# Reshaping a minibinder against a bacterial cupin

A lysine projects from one strand of this binding site, with a glutamate nearby and hydrophobic side chains beyond. The target is a cupin domain-containing protein from Undibacterium, and its binder is a helical miniprotein of 78 residues. All structures and changes in binding here come from computation, not experiment.

Target sequence: MAIPYLQSGQVCSVLPADVATDTLQSLALFKDPHLEVIRMVLPAGKTIPPHHVNGPITIHCLAGEVAVKSEQQTYSLDAGDLQYFAGGVEHQLEAMQASVLLVSIVLIPSSAS

Starting binder: SEELMKELFEKLKEKAKDDPEAQEELRKAEEIFKEFVKEGKSVEDFLVYILTALANGYFPALREYEQEFFALWNEEMQ

Predicted complex (target, then binder):
Amino acid sequence: MAIPYLQSGQVCSVLPADVATDTLQSLALFKDPHLEVIRMVLPAGKTIPPHHVNGPITIHCLAGEVAVKSEQQTYSLDAGDLQYFAGGVEHQLEAMQASVLLVSIVLIPSSAS
Amino acid sequence: SEELMKELFEKLKEKAKDDPEAQEELRKAEEIFKEFVKEGKSVEDFLVYILTALANGYFPALREYEQEFFALWNEEMQ
């Protein structure tokens, strides 16, 4: 791996003050057996097609603005906004401007029925 | 681009040459990528698929390569 996962107790800056949004990289900040946390960096106009994950998720907008569409409803997330989806709820995103999102995922094993 | 994804699959196959479970899962993931291309879907669409699949516990032998898929995602965003 070019960038290692955070280890227990380590601190990272998810939104470094001195870095322009459009130069940040998307990556998994860490993943353990129960939890994965991802920084997603989206340029203005970028769309994420409809998808879902098995576990509950949060989408926390740290910078910019994204539109999130789910079940025929559209939600606007500005910096500071947090959205929650139960497991299995399909959603899609569009970045209305260059945005940084912190996405937290509760991991559910693939063999659970 | 499609060419960058093909290069990534070849890189990962080399990295996982001594891991038969990862080899099998790479072949399966590559077959799915080829179906995305046939349907006219983008490389970014496949990247959302594969990253979501990894988060859902599919392809357990490919878990350690998640950051490689994010690296390609970052290149596609440029």
């Amino acid at each position: 791996m070019a960038i290692p996962y955070l280890q227990s107790g380590q601190v990272c800056s998810v939104l470094p003050a001195d870095v322009a949004t459009d130069t940040l990289q998307s990556l998994a900040l860490f993943k353990d057996p129960h939890l994965e946390v991802i920084r997603m960096v989206l340029p203005a106009g970028k769309t994420i097609p409809p998808h879902h994950v098995n576990g509950p998720i949060t989408i926390h907008c740290l910078a910019g603005e994204v539109a999130v569409k789910s079940e025929q409803q559209t939600y606007s997330l500005d910096a500071g906004d947090l959205q929650y989806f139960a497991g299995g709820v399909e959603h899609q995103l569009e970045a209305m401007q260059a945005s940084v999102l912190l996405v937290s995922i509760v991991l559910i094993p693939s063999s659970a029925s | 681009s499609e060419e960058l994804m093909k290069e990534l699959f070849e890189k990962l196959k080399e990295k996982a040459k001594d891991d038969p479970e990862a080899q099998e899962e790479l072949r399966k993931a590559e077959e799915i990528f080829k179906e995305f291309v046939k349907e006219g879907k983008s490389v970014e669409d496949f990247l959302v698929y594969i990253l979501t699949a990894l988060a859902n516990g599919y392809f357990p032998a490919l878990r350690e390569y998640e950051q490689e898929f994010f690296a390609l995602w970052n290149e596609e965003m440029q």

The binder meets the target mainly through helices 3 and 4. Each design applies swaps to the running best, initially the starting binder, and is compared with it.

## Design 1

Q67->N and M77->I, both in helix 4, leave predicted affinity about the same. The shorter N67 keeps a hydrogen bond to the backbone of target A28 but gives up glutamine's contacts with I3 and Y5. I77 rests against target P43 and K46, as methionine does. Neither swap is kept.

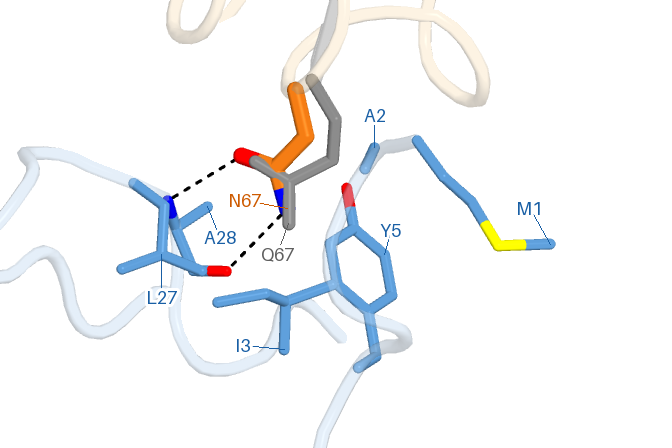
Q67->N near target I3, Y5 and A28, with the old side chain gray, the new one orange and target residues blue. Only one of the repeated predictions is pictured each time, with dashes for its possible hydrogen bonds; the text goes by what most predictions agree on, which may be fewer bonds.

## Design 2

With Y65->W and W73->Y in helix 4, the design ranks lower. Position 65 has no lasting target contact in either form. W73 spans target M40, K46 and I48, whereas tyrosine reaches only M40, so the smaller ring may be responsible. The running best stands.

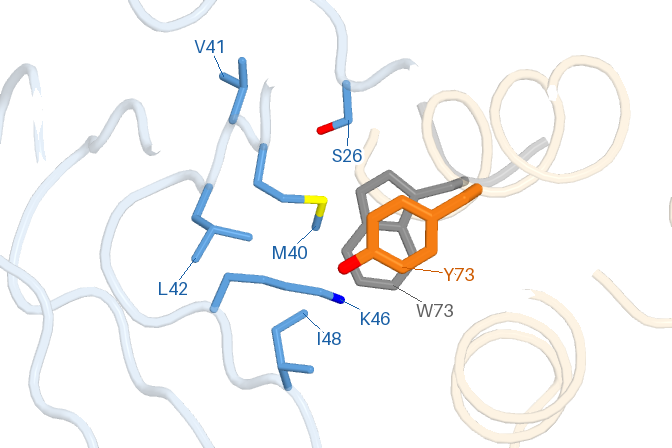
W73->Y beside target M40, K46 and I48.

## Design 3

Pairing Y58->L, in the loop after helix 3, with N74->D in helix 4 is expected to reduce affinity. L58 loses tyrosine's contact with target S110, and binder W73 loses target K46. D74 keeps asparagine's contacts with target Q25 and S26 and adds a hydrogen bond to S26, yet the pair is dropped.

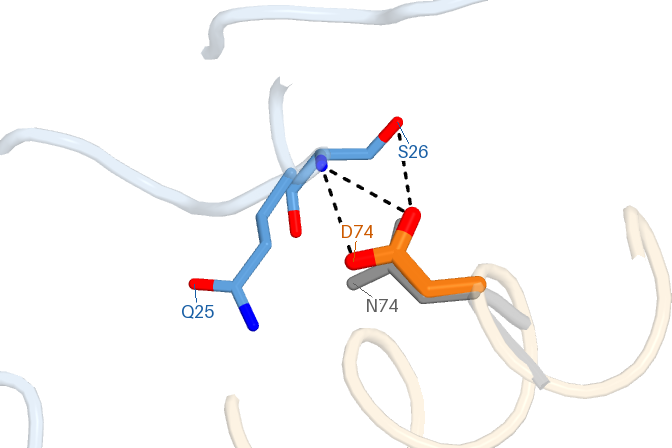
N74->D beside target Q25 and S26.

## Design 4

D45->E and L54->F, both in helix 3, make little difference in silico. The original residues only graze target P49 and K31, respectively, and their replacements find no stable partner, so little seems to be at stake. Neither is retained.

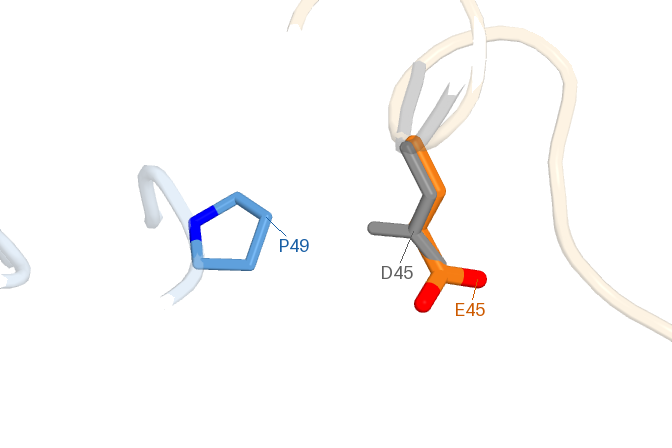
D45->E near target P49.

## Design 5

Y49->P in helix 3 joins Q67->N, and predicted affinity falls. Neither residue at binder position 49 engages the target, but proline can distort a helix. That could explain why N67 now touches only target Y5, and why binder V48, F70 and W73 shed hydrophobic contacts. Both swaps are discarded.

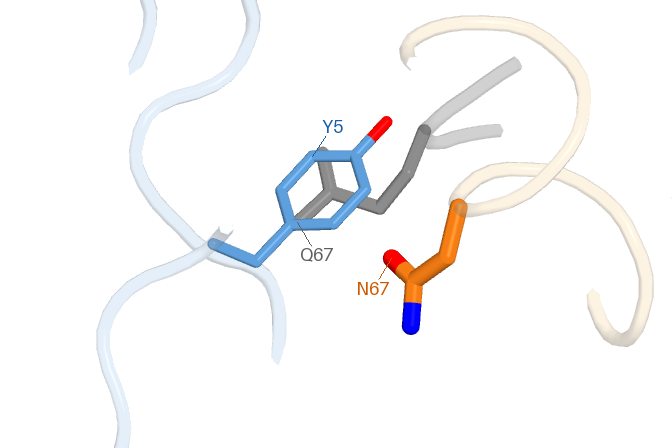
Q67->N near target Y5, with the old binder laid onto the new pose.

## Design 6

W73->E alone underperforms in silico. Glutamate keeps none of tryptophan's packing against target M40, K46 and I48, and forms no salt bridge with K46. This patch appears to favor a broad nonpolar surface, so W73 stays.

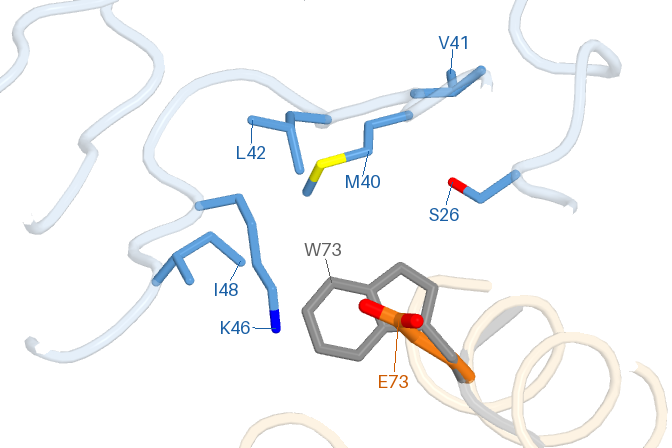
W73->E beside target M40, K46 and I48.

## Design 7

N56->F in helix 3 and E66->A in helix 4 rank far lower. In the running best, N56 hydrogen-bonds to the backbone of target N54 and lies against V53, while E66 bonds to target Y5 and forms a salt bridge with K31. Neither replacement has a polar side chain, but the variant has no reliable pose to show which loss matters. Both are rejected.

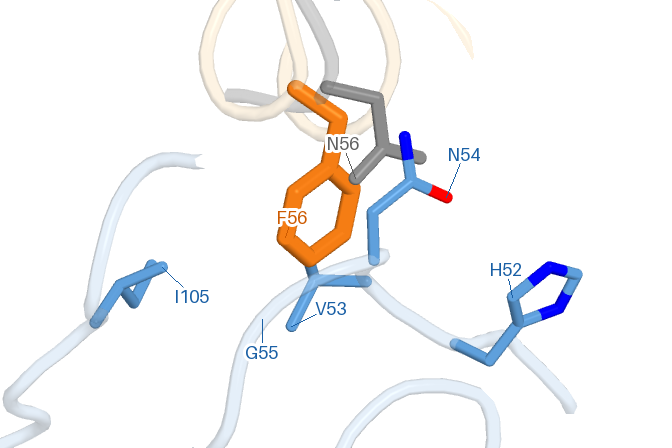
N56->F near target V53 and N54, with the variant laid onto the earlier pose.

## Design 8

A55->S in helix 3, together with Q67->N, is expected to enhance affinity. Where alanine only brushes the target, serine's hydroxyl hydrogen-bonds to target E36. N67 holds the backbone bond to target A28 and trades contact with Y5 for L27, while binder F70 gains target M40. Earlier designs containing N67 bring no gain, which hints at serine without isolating it. This becomes the running best.

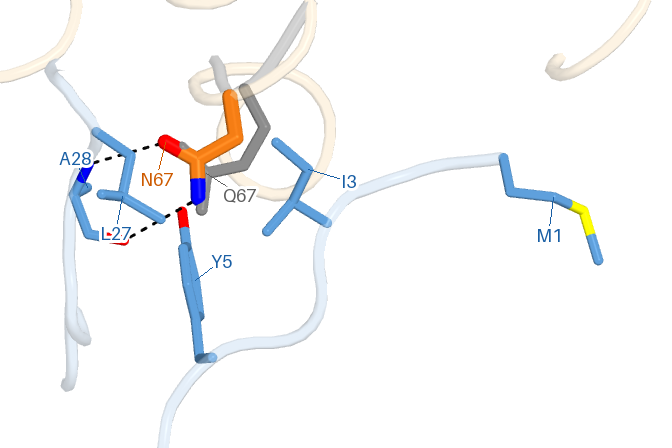
Q67->N among target I3, Y5, L27 and A28.

## Design 9

The modelled interface deteriorates with L54->V in helix 3 and E68->K in helix 4. In the running best, binder L54 makes a backbone hydrogen bond with target K31, and E68 bonds to the backbone of target A2. Both bonds disappear, and either loss could matter. The swaps are set aside.

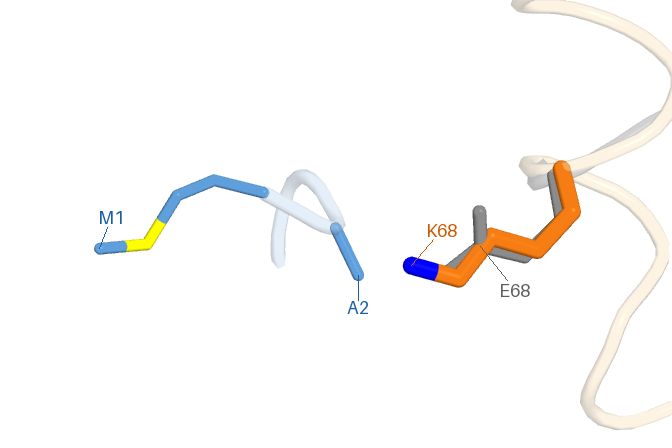
E68->K near target M1 and A2.

## Design 10

Predicted affinity falls sharply with K15->Y in helix 1 and E66->W in helix 4. K15 only skims target M1 and A2, whereas E66 pairs with target K31. No dependable pose emerges, but replacing that acid with a bulky ring is the likelier cause. Neither swap survives.

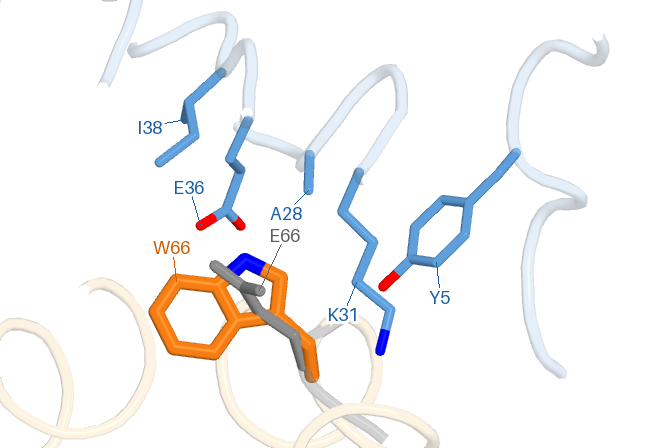
E66->W near target K31, E36 and I38.

## Design 11

S55->N in helix 3 and R63->K in helix 4 underperform badly in silico. They replace the serine bonded to target E36 and the arginine whose position makes a backbone bond with target Y5. The variant's pose is too uncertain to explain the drop, and the running best holds.

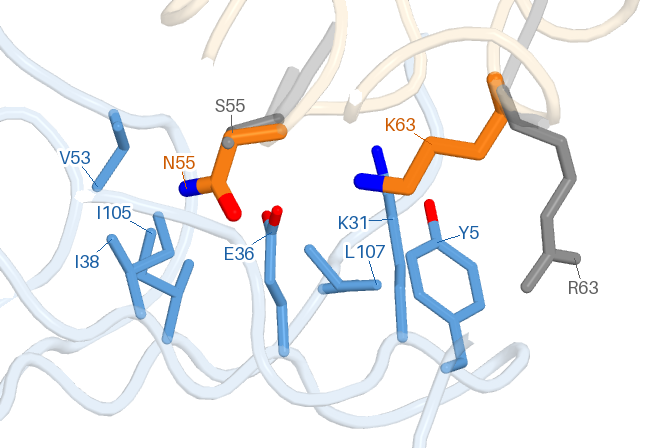
S55->N and R63->K near target Y5, K31 and E36, with the variant laid onto the earlier pose.

## Design 12

With Y58->E in the loop, predicted affinity rises. Neither this running best's tyrosine nor the glutamate keeps a steady hold on the target, so contacts do not explain the gain. E58 is carried forward alongside S55 and N67.

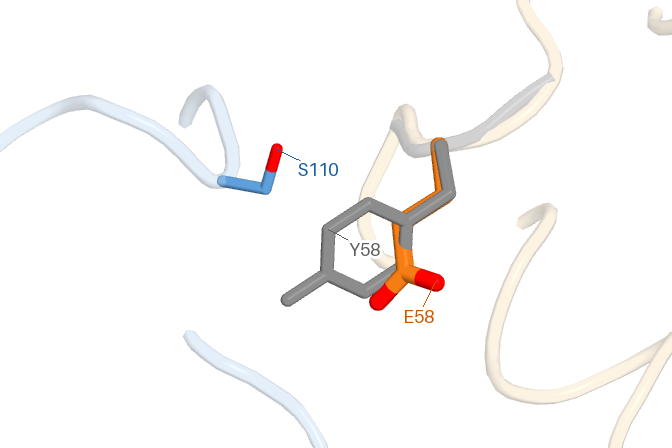
Y58->E near target S110.

## Design 13

S55->Q ranks about level with the running best. Glutamine gives up the hydrogen bond to target E36 and instead leans on I38 and I105, so that bond appears replaceable. Serine stays.

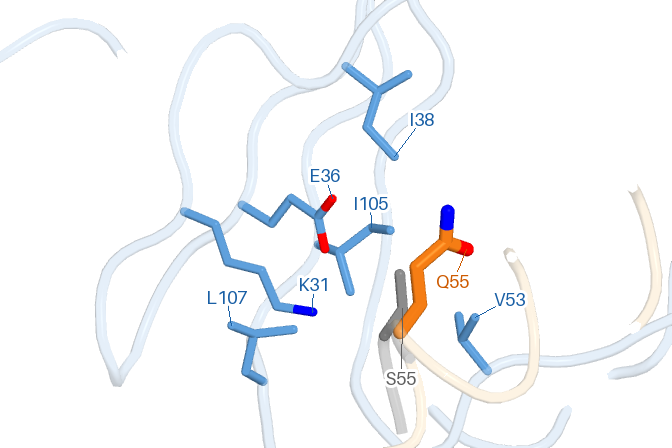
S55->Q among target E36, I38 and I105.

## Design 14

N74->T and M77->Q, near the end of helix 4, rank lower. T74 still bonds to the backbone of target S26 but no longer packs against that residue. Q77 keeps target P43 and K46 and adds a bond to the V41 backbone, while binder F70 loses target A28 and M40. Poorer packing may outweigh the new bond, and the pair is dropped.

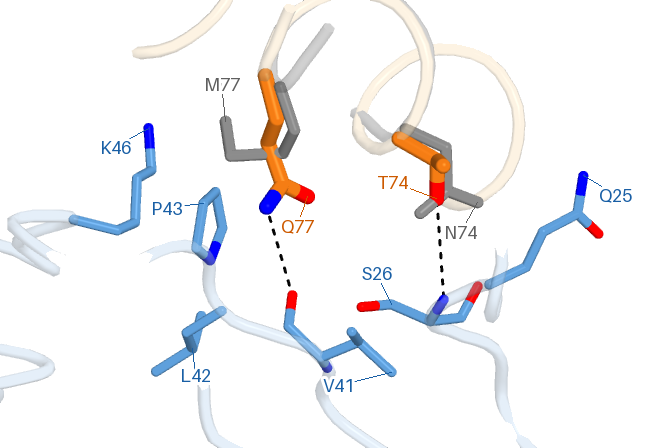
M77->Q and N74->T near target S26, V41, P43 and K46.

## Design 15

Combining K11->M in helix 1 with N74->T is expected to reduce affinity greatly. Position 11 stays clear of the target. T74 again loses packing on target S26, and binder F70 again loses target M40. The repetition casts suspicion on threonine, though it does not explain the larger drop. Neither swap is kept.

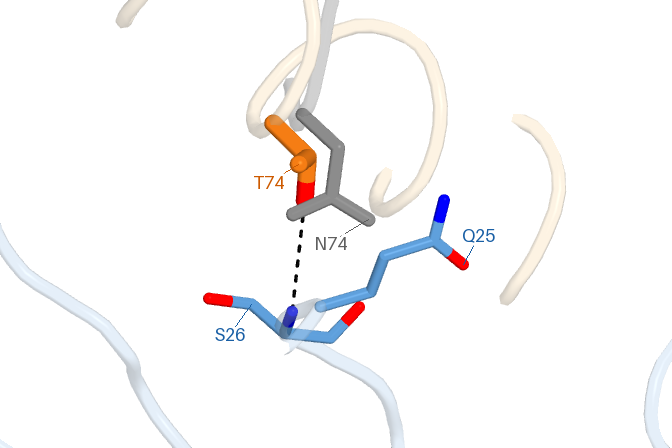
N74->T beside target Q25 and S26.

## Design 16

S55->K makes the modelled interface deteriorate severely. Lysine loses the bond to target E36 and lies against I38, V53 and I105. Since neutral glutamine is tolerated there, the likely cost is an unpaired charge among hydrophobic side chains. S55 remains.

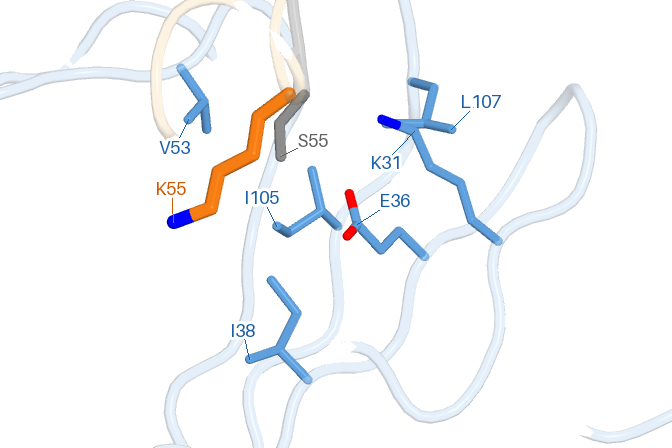
S55->K among target E36, I38, V53 and I105.

## Design 17

On its own, N74->F ranks far lower. The ring lies against target T23 and Q25, abandoning both the packing and the backbone hydrogen bond at S26. This spot seems to suit a compact polar group, and N74 is retained.

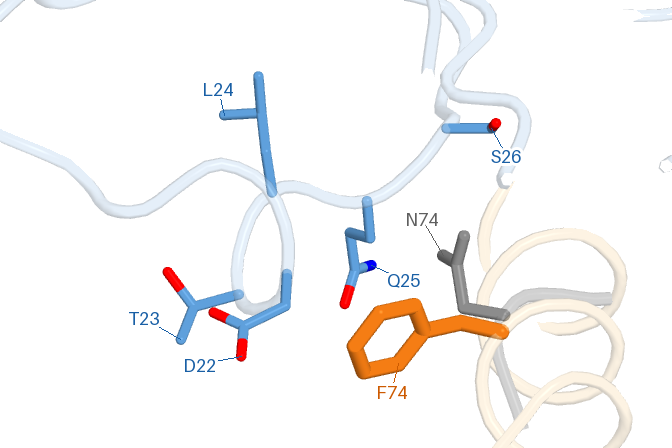
N74->F near target T23, Q25 and S26.

## Design 18

R63->I underperforms in silico. Isoleucine preserves the backbone bond with target Y5 and the packing on K31, so contacts leave the decline unexplained. Simply removing a positive charge beside K31 is apparently not enough, and the swap is rejected.

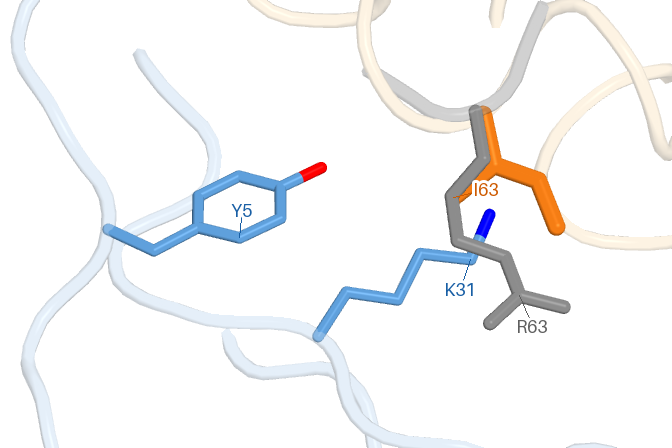
R63->I beside target Y5 and K31.

## Design 19

F9->L in helix 1 with R63->D outperforms the running best in silico. Position 9 has no regular target contact before or after. D63 keeps arginine's contacts with target Y5 and K31 and adds a salt bridge to K31. Charge pairing plausibly explains the gain, though L9 may contribute. Both swaps are kept.

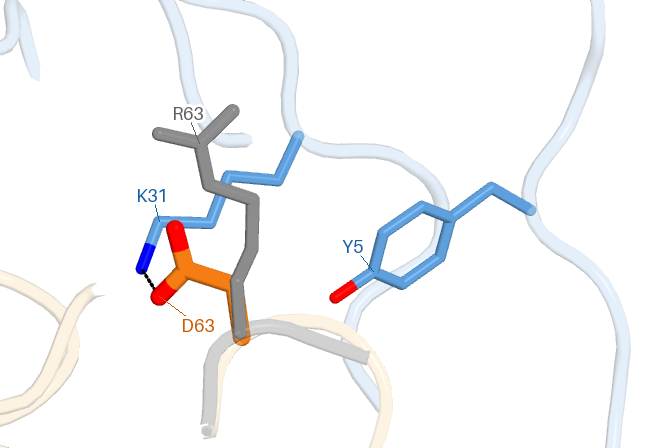
R63->D beside target Y5 and K31.

## What this target wants

Design 19 is the best overall, carrying F9->L, A55->S, Y58->E, R63->D and Q67->N. It ranks far above the start, with a confidently predicted interface.

Final binder: SEELMKELLEKLKEKAKDDPEAQEELRKAEEIFKEFVKEGKSVEDFLVYILTALSNGEFPALDEYENEFFALWNEEMQ

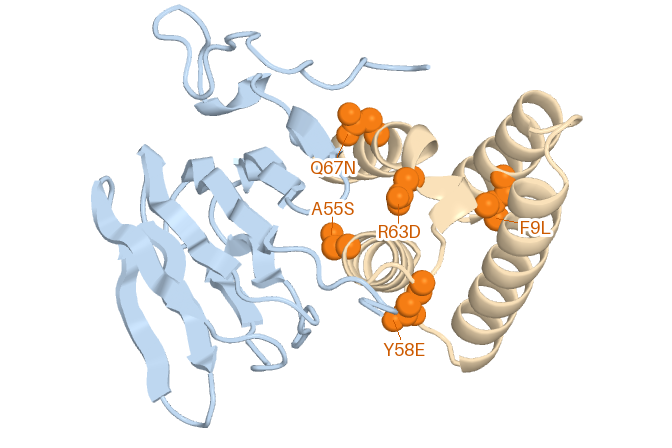
The final complex, with the target pale blue, the binder pale orange and side chains that differ from the start as orange spheres.

The predictions favor acids at binder positions 63 and 66, facing target K31. Along helix 4 they favor large aromatics, with F70 over target L27, A28, I38 and M40, and W73 over M40, K46 and I48. F70 is never swapped, so its case rests on contacts alone.

Amides suit the target's exposed backbone: binder N56 at target N54, N67 or Q67 at A28, and N74 at S26. Binder position 55 takes a neutral polar residue, serine or glutamine, and glutamate is favored at 58 for reasons the contacts do not reveal.

The predictions argue against lysine at 55, glutamate at 73, phenylalanine at 74 and isoleucine at 63. Evidence from paired swaps also cautions against losing E66 or N56, and against proline at 49, asparagine at 55, tyrosine at 73, or threonine or aspartate at 74.